Target, the TnpV protein from Clostridia: MGRKKEELSIFEQMGGTYTEKDGILYPNICIGEEETEAMQNTFSGKYGDLWKKYLKENQLERYYHLVHLGQLRQKAAEINEEANELLERIMQKYLQKHKPENPDSTMEMWQLREQAKAMAEEVVLQDVVYCYH

Starting binder, a nanobody (VHH): QVQLVESGGGLVQAGGSLRLSCAASRSDFRIVEMGWYRQAPGKQRELVADIDSAGNAYYADSVKGRFTIARDNAKNTAYLQMNSLKPEDTAVYYCNALLARRPSGELWGQGTQVTVSS

In silico complex, binder last:
Amino acid sequence: MGRKKEELSIFEQMGGTYTEKDGILYPNICIGEEETEAMQNTFSGKYGDLWKKYLKENQLERYYHLVHLGQLRQKAAEINEEANELLERIMQKYLQKHKPENPDSTMEMWQLREQAKAMAEEVVLQDVVYCYH
Amino acid sequence: QVQLVESGGGLVQAGGSLRLSCAASRSDFRIVEMGWYRQAPGKQRELVADIDSAGNAYYADSVKGRFTIARDNAKNTAYLQMNSLKPEDTAVYYCNALLARRPSGELWGQGTQVTVSS
Repeated sequence: MGRKKEELSIFEQMGGTYTEKDGILYPNICIGEEETEAMQNTFSGKYGDLWKKYLKENQLERYYHLVHLGQLRQKAAEINEEANELLERIMQKYLQKHKPENPDSTMEMWQLREQAKAMAEEVVLQDVVYCYH
Repeated sequence: QVQLVESGGGLVQAGGSLRLSCAASRSDFRIVEMGWYRQAPGKQRELVADIDSAGNAYYADSVKGRFTIARDNAKNTAYLQMNSLKPEDTAVYYCNALLARRPSGELWGQGTQVTVSS
């Protein structure tokens, strides 16, 4: 590593070798991609984070394409929002169709909500989260 | 651009049967559940039956034992077999589909008239 730390302090914190662009030495994408990936891999919601993991494990080319474009976190947040909206719709439909025998029973309502959430989550994982985006 | 194509309605005498069909116009969408709602004149639209992609069906109490819903996932098509029809079943039947994707994930058909004469 040359002595460019002060001029490229952000780049030095990212580490790596250099690539010349427009007459200026820049860090090779190895460190920049790793730090860019780390910057993009912040919390994106439960389903957004699950989707990022799925994408990296199953669709690696798409994962690094989004990392390269700086769009991974934004896309993950969009997926998380879509997943939660679908979850809510499925839960609402389930609870409209399944009523407790005693509408005042907090135990029965809790059980129904847990059943609704479990079923809705399975659908959301299968149909939204564990999918190509 | 995805539309639900409905068929199978009509006029039938009490005790008779009809079969409704509802097909998505494209097959590249993932449909979470499909079903029928119905609306009689002067009444609110009510859920009749629906079915998810795993084959789990729901029926309103008023149609349990008389109606059967089935789904062909490969064709994105649902069928409602309506047996032992009663005049109270007279309504416009609307197909409904919930798509997995946000935010316009619910589709409605244009409706088909079912009339049960006594």

The site is mostly helical. On the target, a hydrophobic patch of Leu86, Ile90 and Val123 is bordered by the acidic Glu81, Glu82, Glu85, Glu122 and Asp127 and the basic Arg89, Lys93 and Lys97. The nanobody meets it with all three CDRs and with framework residues Tyr37 and Leu47. Numbering runs sequentially along each chain and follows no antibody scheme.

All structures and outcomes here are computed predictions, with no experimental check. Each mutant is compared with the template, the best design up to that point.

## Mutant 1: R102Y

Binder Arg102, in CDR3, starts out against target Glu82. With tyrosine in its place, predicted affinity is about the same, and the template stands. Tyr102 hydrogen bonds to target His133 and the backbone of Tyr132, which may make up for leaving Glu82.

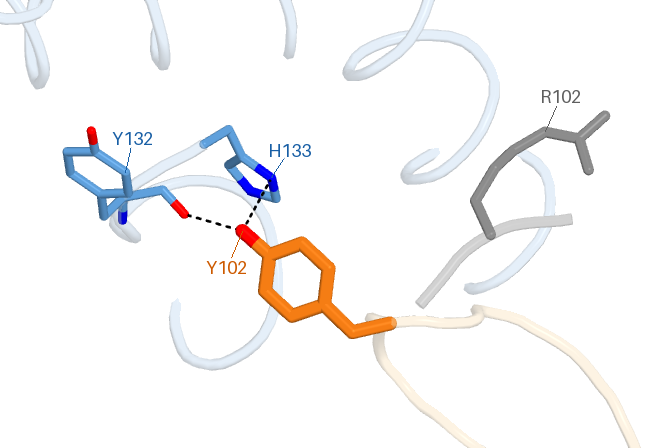
R102Y near target Tyr132 and His133, with the old binder overlaid on the new pose, the old side chain gray, the new one orange and target residues blue. The close-ups each come from a single predicted structure, whose polar contacts are dashed; only those that persist from model to model count as bonds in the text.

## Mutant 2: E33Q

This CDR1 swap removes the charge from binder Glu33, which forms a salt bridge with target Lys97. The modelled interface is essentially as good as before, and the swap is not kept. Gln33 only grazes target Lys93 and Lys97, while binder Arg102 gains a backbone hydrogen bond to target Glu82. The bridge may be dispensable because binder Asp50 also pairs with Lys97.

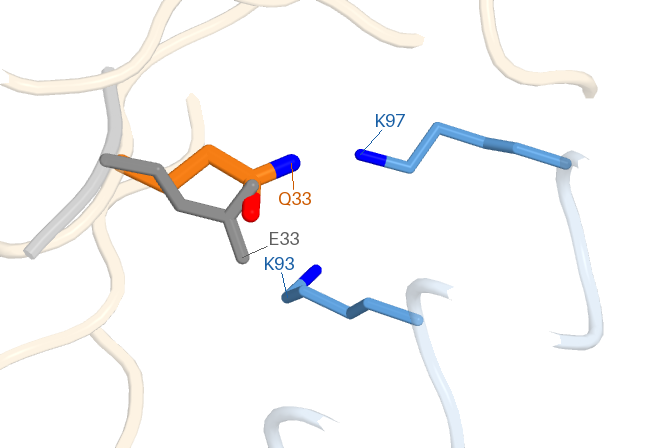
E33Q beside target Lys93 and Lys97.

## Mutant 3: R30K

Lysine replaces binder Arg30, a CDR1 residue that rests on target Asp127 and forms a salt bridge with it. The mutant is predicted to bind more tightly and becomes the template.

Lys30 still touches Asp127, though without the bridge. The gains are in CDR3: binder Arg101 pairs with target Glu82 and contacts Val128, and binder Arg102 pairs with target Glu81. The smaller side chain may let the nanobody settle so that these arginines reach the acidic patch.

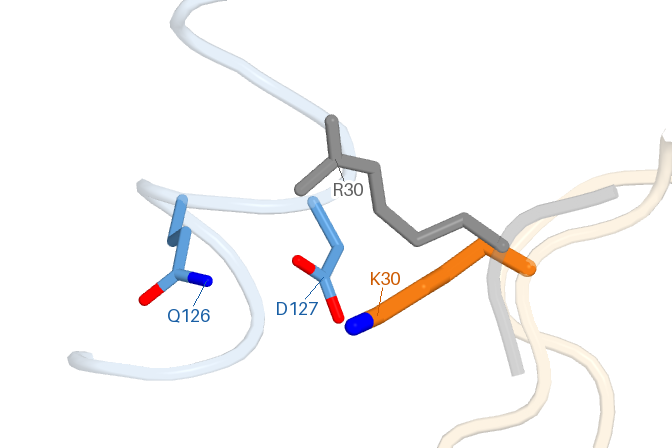
R30K with target Gln126 and Asp127.

## Mutant 4: V32A

Binder Val32, in CDR1, lies against target Ile90 and Val123, and the swap trims it to a methyl group. The modelled interface improves greatly, so the template now carries both R30K and V32A.

Ala32 contacts target Leu86. In CDR2, binder Asp52 now meets target Val123 and binder Ser53 gains a backbone hydrogen bond to target Gln126. Binder Lys30 also reaches target Cys131, while binder Asn96 and Leu98 lose contacts with target Lys93. Valine's branched side chain probably holds the surfaces apart, and alanine lets the neighboring residues close in.

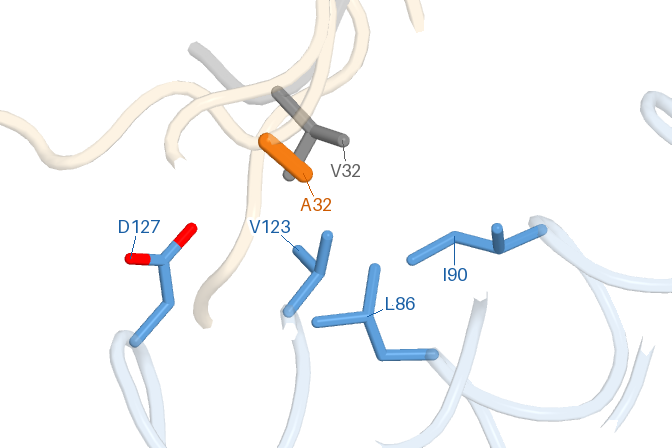
V32A among target Leu86, Ile90, Val123 and Asp127.

## Mutant 5: Y58F

In CDR2, binder Tyr58 leans on target Lys97 and His98. Removing its hydroxyl leaves predicted binding level, and the template keeps tyrosine. Phe58 makes the same contacts, suggesting that the ring is what does the work here.

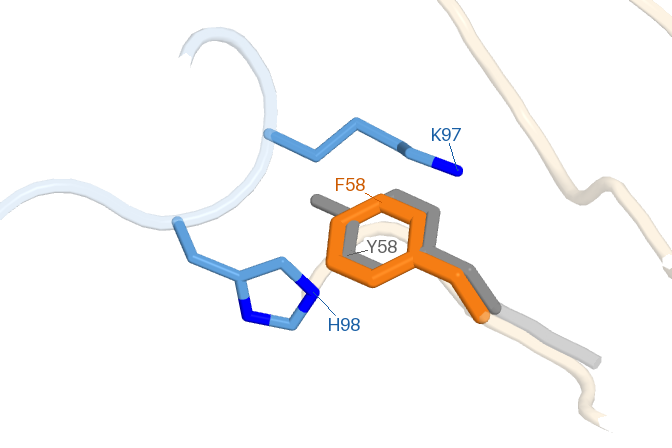
Y58F next to target Lys97 and His98.

## Mutant 6: A54I

Isoleucine adds hydrophobic bulk at binder Ala54, which touches target Glu122 from CDR2. The swap is computed to be neutral and is set aside. Ile54 spreads across target Glu122, Val123 and Gln126, but binder Asn56 loses its hydrogen bond to Glu122. The extra packing and the lost bond may cancel.

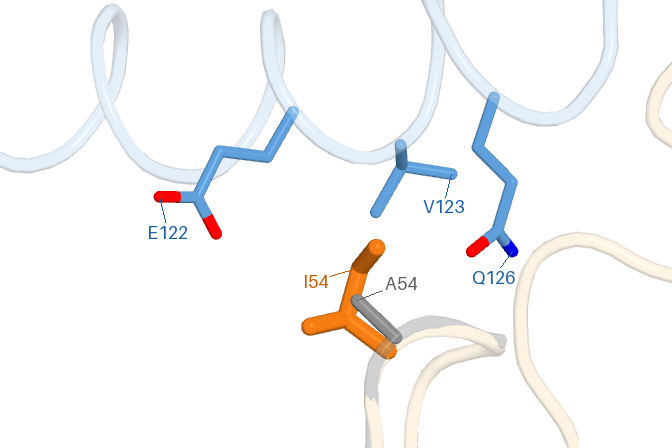
A54I with target Glu122, Val123 and Gln126.

## Mutant 7: S104P

Binder Ser104, a CDR3 residue that only brushes target Arg89, becomes proline. Predicted affinity hardly moves, leaving the template as it is. Pro104 sits against target Glu82, Glu85 and Leu86, and binder Asn96 regains its hydrogen bond to target Lys93. However, binder Arg102 loses its salt bridge to target Glu81 and its packing against Glu81 and Glu82, so the loop appears to trade one grip for another.

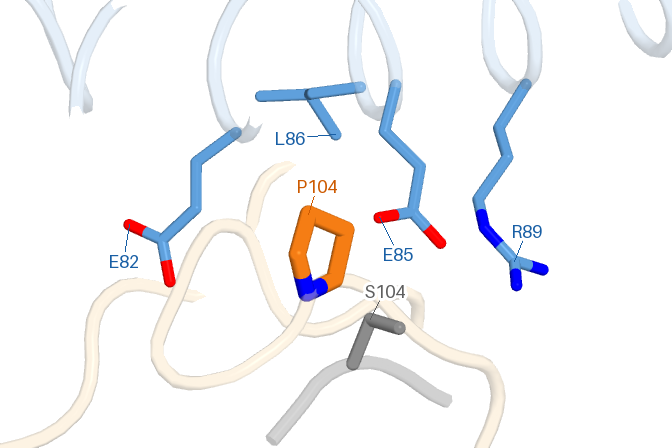
S104P near target Glu82, Glu85, Leu86 and Arg89.

## Mutant 8: N96S

At the base of CDR3, serine shortens binder Asn96, which has only marginal contact with target Lys93. The mutant is predicted to bind about as well as the template and is not adopted. Ser96 has no lasting target contact, while binder Glu33 gains a bridge to target Lys93 and binder Arg101 meets target Cys131. Asparagine seems to contribute little here.

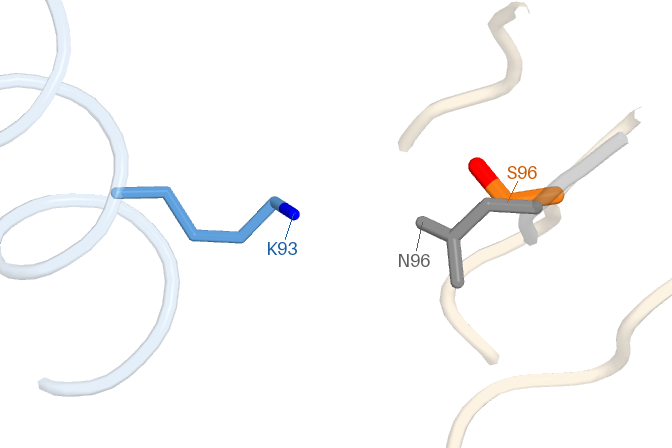
N96S and target Lys93.

## Mutant 9: A32Y

This swap puts an aromatic ring where binder Ala32 meets target Leu86. Predicted affinity is far lower, and alanine stays.

Tyr32 contacts target Ile90 and Val123, as valine does. Binder Lys30, Asp50 and Asp52 lose their packing against target Cys131, Lys97 and Val123, respectively, although binder Glu33 and Asn96 gain polar contacts with target Lys93. Both larger residues fare much worse than alanine, which suggests that bulk here props the interface open even when it finds hydrophobic partners.

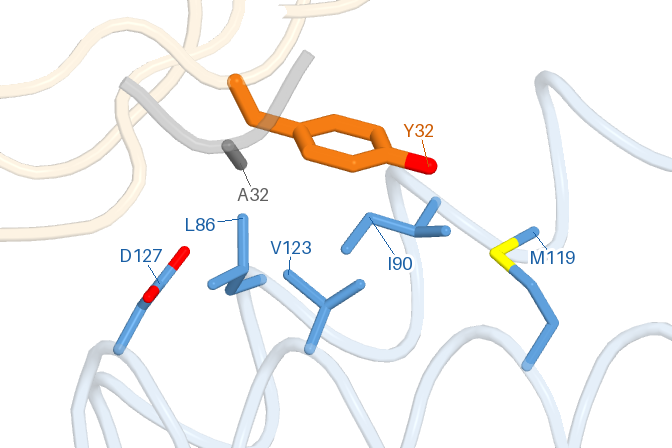
A32Y among target Leu86, Ile90, Met119, Val123 and Asp127.

## Mutant 10: R102L

Leucine replaces binder Arg102, which in this template lies along target Glu81 and Glu82, forms salt bridges with Glu81 and Glu85, and makes a backbone hydrogen bond to Glu82. The mutant is predicted to bind more weakly and is dropped.

Leu102 touches target Glu82 and Glu85 without any polar bonding, and binder Ala100 loses contact with target Asp127. Since tyrosine is tolerated in the starting design, this region may need a side chain that can hydrogen bond, though not necessarily a charged one.

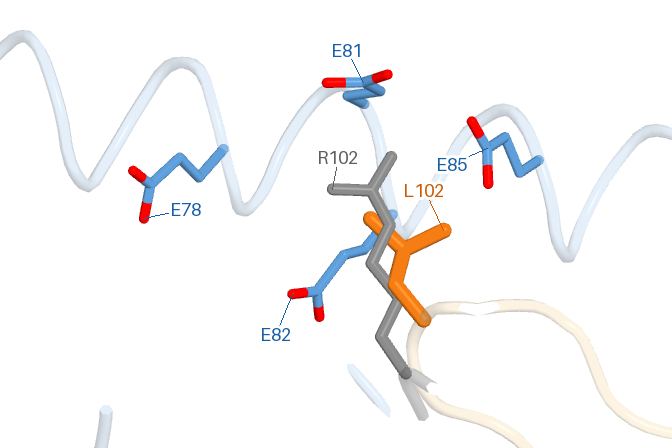
R102L beside target Glu78, Glu81, Glu82 and Glu85.

## Mutant 11: L98I

Binder Leu98, in CDR3, rests against target Arg89, and isoleucine moves its branch closer to the backbone. The swap is computed to be unfavorable, so leucine remains. Ile98 contacts both Arg89 and Lys93 of the target, and Lys93 loses its salt bridge to binder Glu106 while gaining one to binder Glu33. The altered shape may steer the lysine away from the more useful partner.

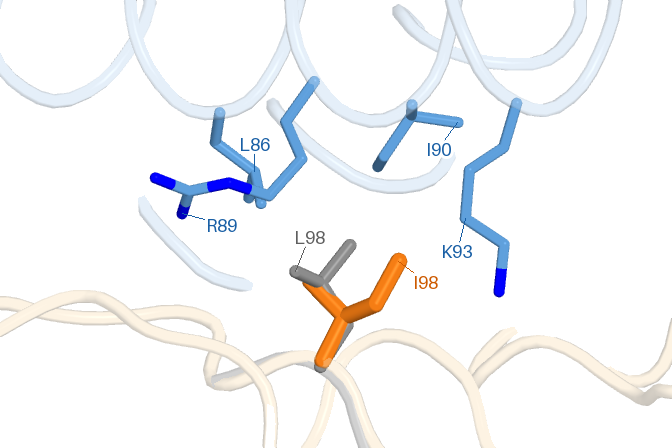
L98I with target Leu86, Arg89, Ile90 and Lys93.

## Mutant 12: N56R

Arginine brings a positive charge to binder Asn56 in CDR2, which touches target Met119 and hydrogen bonds to Glu122. The modelled interface neither improves nor deteriorates, and the template is unchanged. Arg56 lies against both residues, forming a salt bridge with Glu122 and a hydrogen bond to the Met119 backbone. The cost of desolvating and ordering a long side chain may absorb the gain.

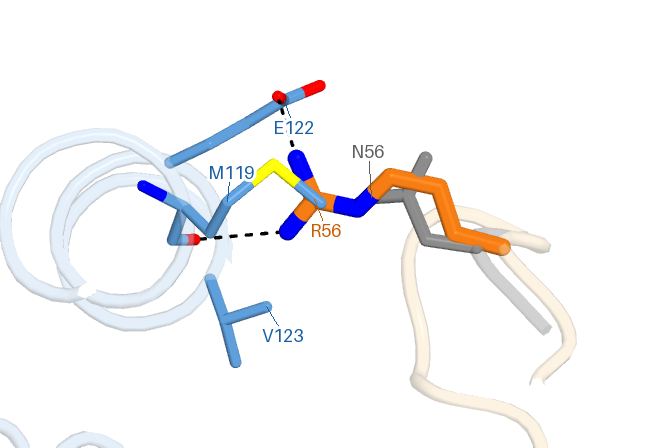
N56R near target Met119, Glu122 and Val123.

## Mutant 13: S53R

Binder Ser53, in CDR2, hydrogen bonds to target Gln126 and Asp127 and also has a backbone hydrogen bond with Gln126. With arginine there, the nanobody is predicted to bind far worse, and serine is retained.

Arg53 makes only glancing contact with Asp127 despite their opposite charges. Binder Lys30, Asp52 and Ala54 also come away from target Cys131, Val123 and Glu122, respectively. Arginine is probably too long for a spot where serine bonds at close range.

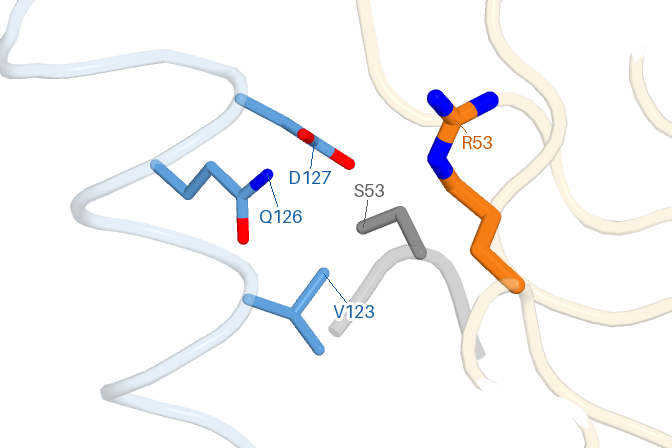
S53R with target Val123, Gln126 and Asp127.

## Mutant 14: D50E

Glutamate lengthens binder Asp50, a CDR2 residue that lies against target Lys97 and pairs with its charge. Predicted affinity is similar, and the swap is not carried forward. Glu50 bridges both target Lys93 and Lys97, binder Glu33 gains contacts with target Ile90 and Lys93, and binder Arg102 loses its packing against target Glu81. The contacts do not clearly explain why the added bridges bring no benefit.

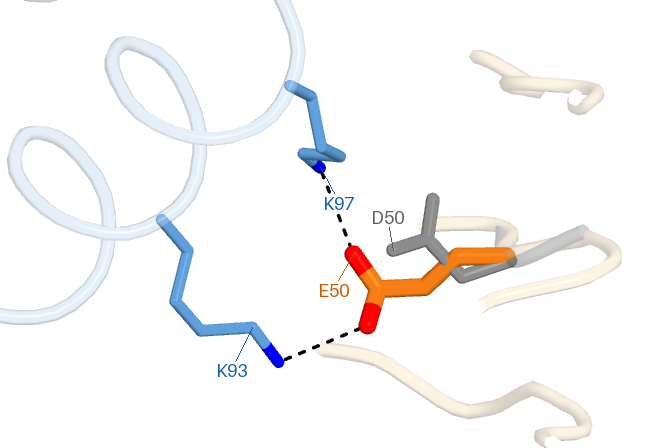
D50E beside target Lys93 and Lys97.

## Mutant 15: E33L

Here binder Glu33, still paired with target Lys97, becomes a hydrophobic leucine. The computed effect is negligible, so the template keeps glutamate. Leu33 lies against target Lys93, and binder Leu99 and Gly105 gain backbone hydrogen bonds to target Arg89. As with E33Q, the salt bridge appears replaceable.

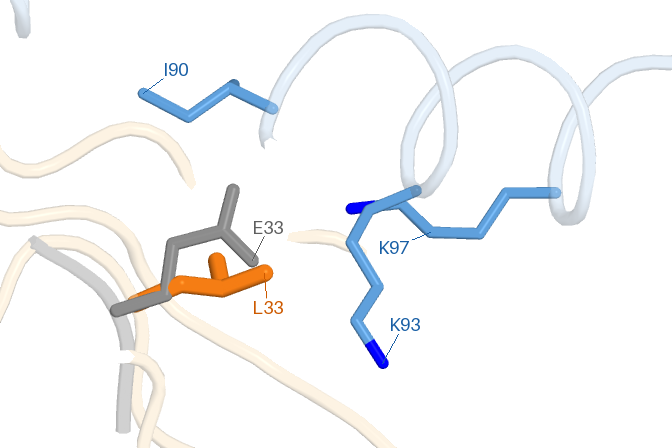
E33L near target Ile90, Lys93 and Lys97.

## Mutant 16: D28I

Isoleucine replaces binder Asp28, a CDR1 residue with no persistent target contact. Binding is predicted to stay much the same, and the swap is left out. Ile28 does not engage the target either, which likely explains why so different a side chain matters so little.

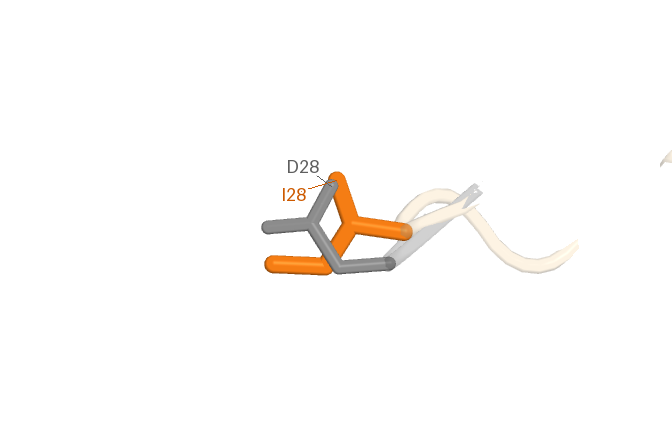
D28I, with no target residue near enough to show.

## Mutant 17: A100G

Binder Ala100 sits against target Asp127 from CDR3, and glycine removes its methyl group. The modelled interface deteriorates sharply, and the template keeps alanine.

Gly100 only skims target Leu86 and Val128. Binder Lys30 loses target Cys131, while binder Glu33 and Asn96 gain polar contacts with target Lys93. The methyl group probably fills a small space, and glycine may also make the loop too flexible.

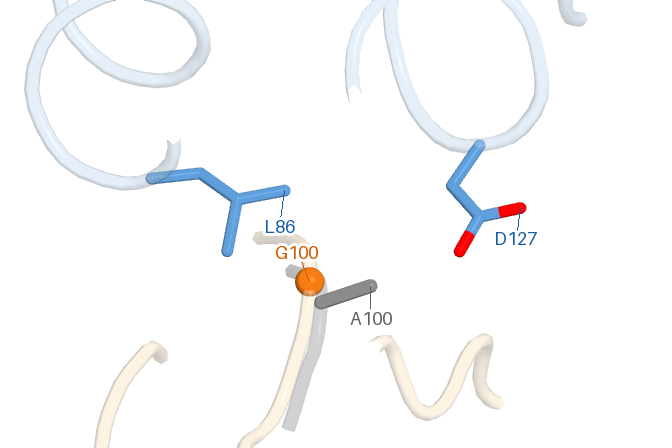
A100G with target Leu86 and Asp127.

## The final design and what the target wants

The best design carries R30K and V32A. It is predicted to bind far better than the starting nanobody, and its interface is modelled with confidence.

Final sequence: QVQLVESGGGLVQAGGSLRLSCAASRSDFKIAEMGWYRQAPGKQRELVADIDSAGNAYYADSVKGRFTIARDNAKNTAYLQMNSLKPEDTAVYYCNALLARRPSGELWGQGTQVTVSS

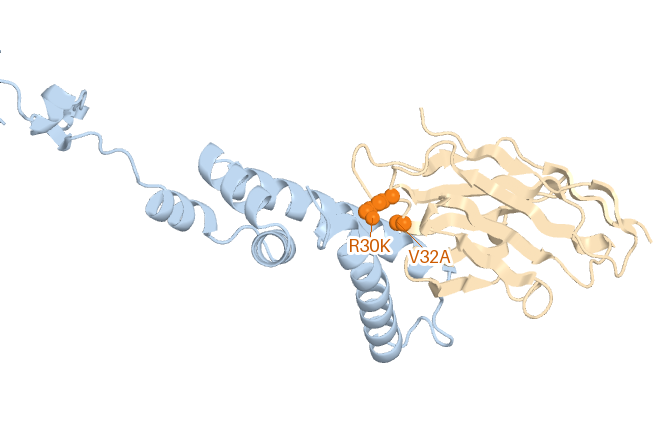
The whole final complex, with the target pale blue, the binder pale orange and the R30K and V32A side chains as orange spheres.

Above all, the predictions favor small binder residues where the loops approach target Leu86, Val123, Gln126 and Asp127: alanine at 32, a hydrogen-bonding serine at 53 and alanine at 100. Bulk at 32 or 53 is computed to be very costly, and so is going down to glycine at 100.

Around this core, they favor lysine over arginine at binder position 30, a polar side chain such as arginine at 102 facing the target's glutamates, and leucine at 98, with binder Glu106 paired to target Lys93. Leucine at 102 and isoleucine at 98 are best avoided.

Binder positions 28, 33, 50, 54, 56, 58, 96 and 104 tolerate the swaps tried, but gain nothing in predicted affinity even when contacts are added. The models favor a close fit at the center over extra packing or salt bridges around it.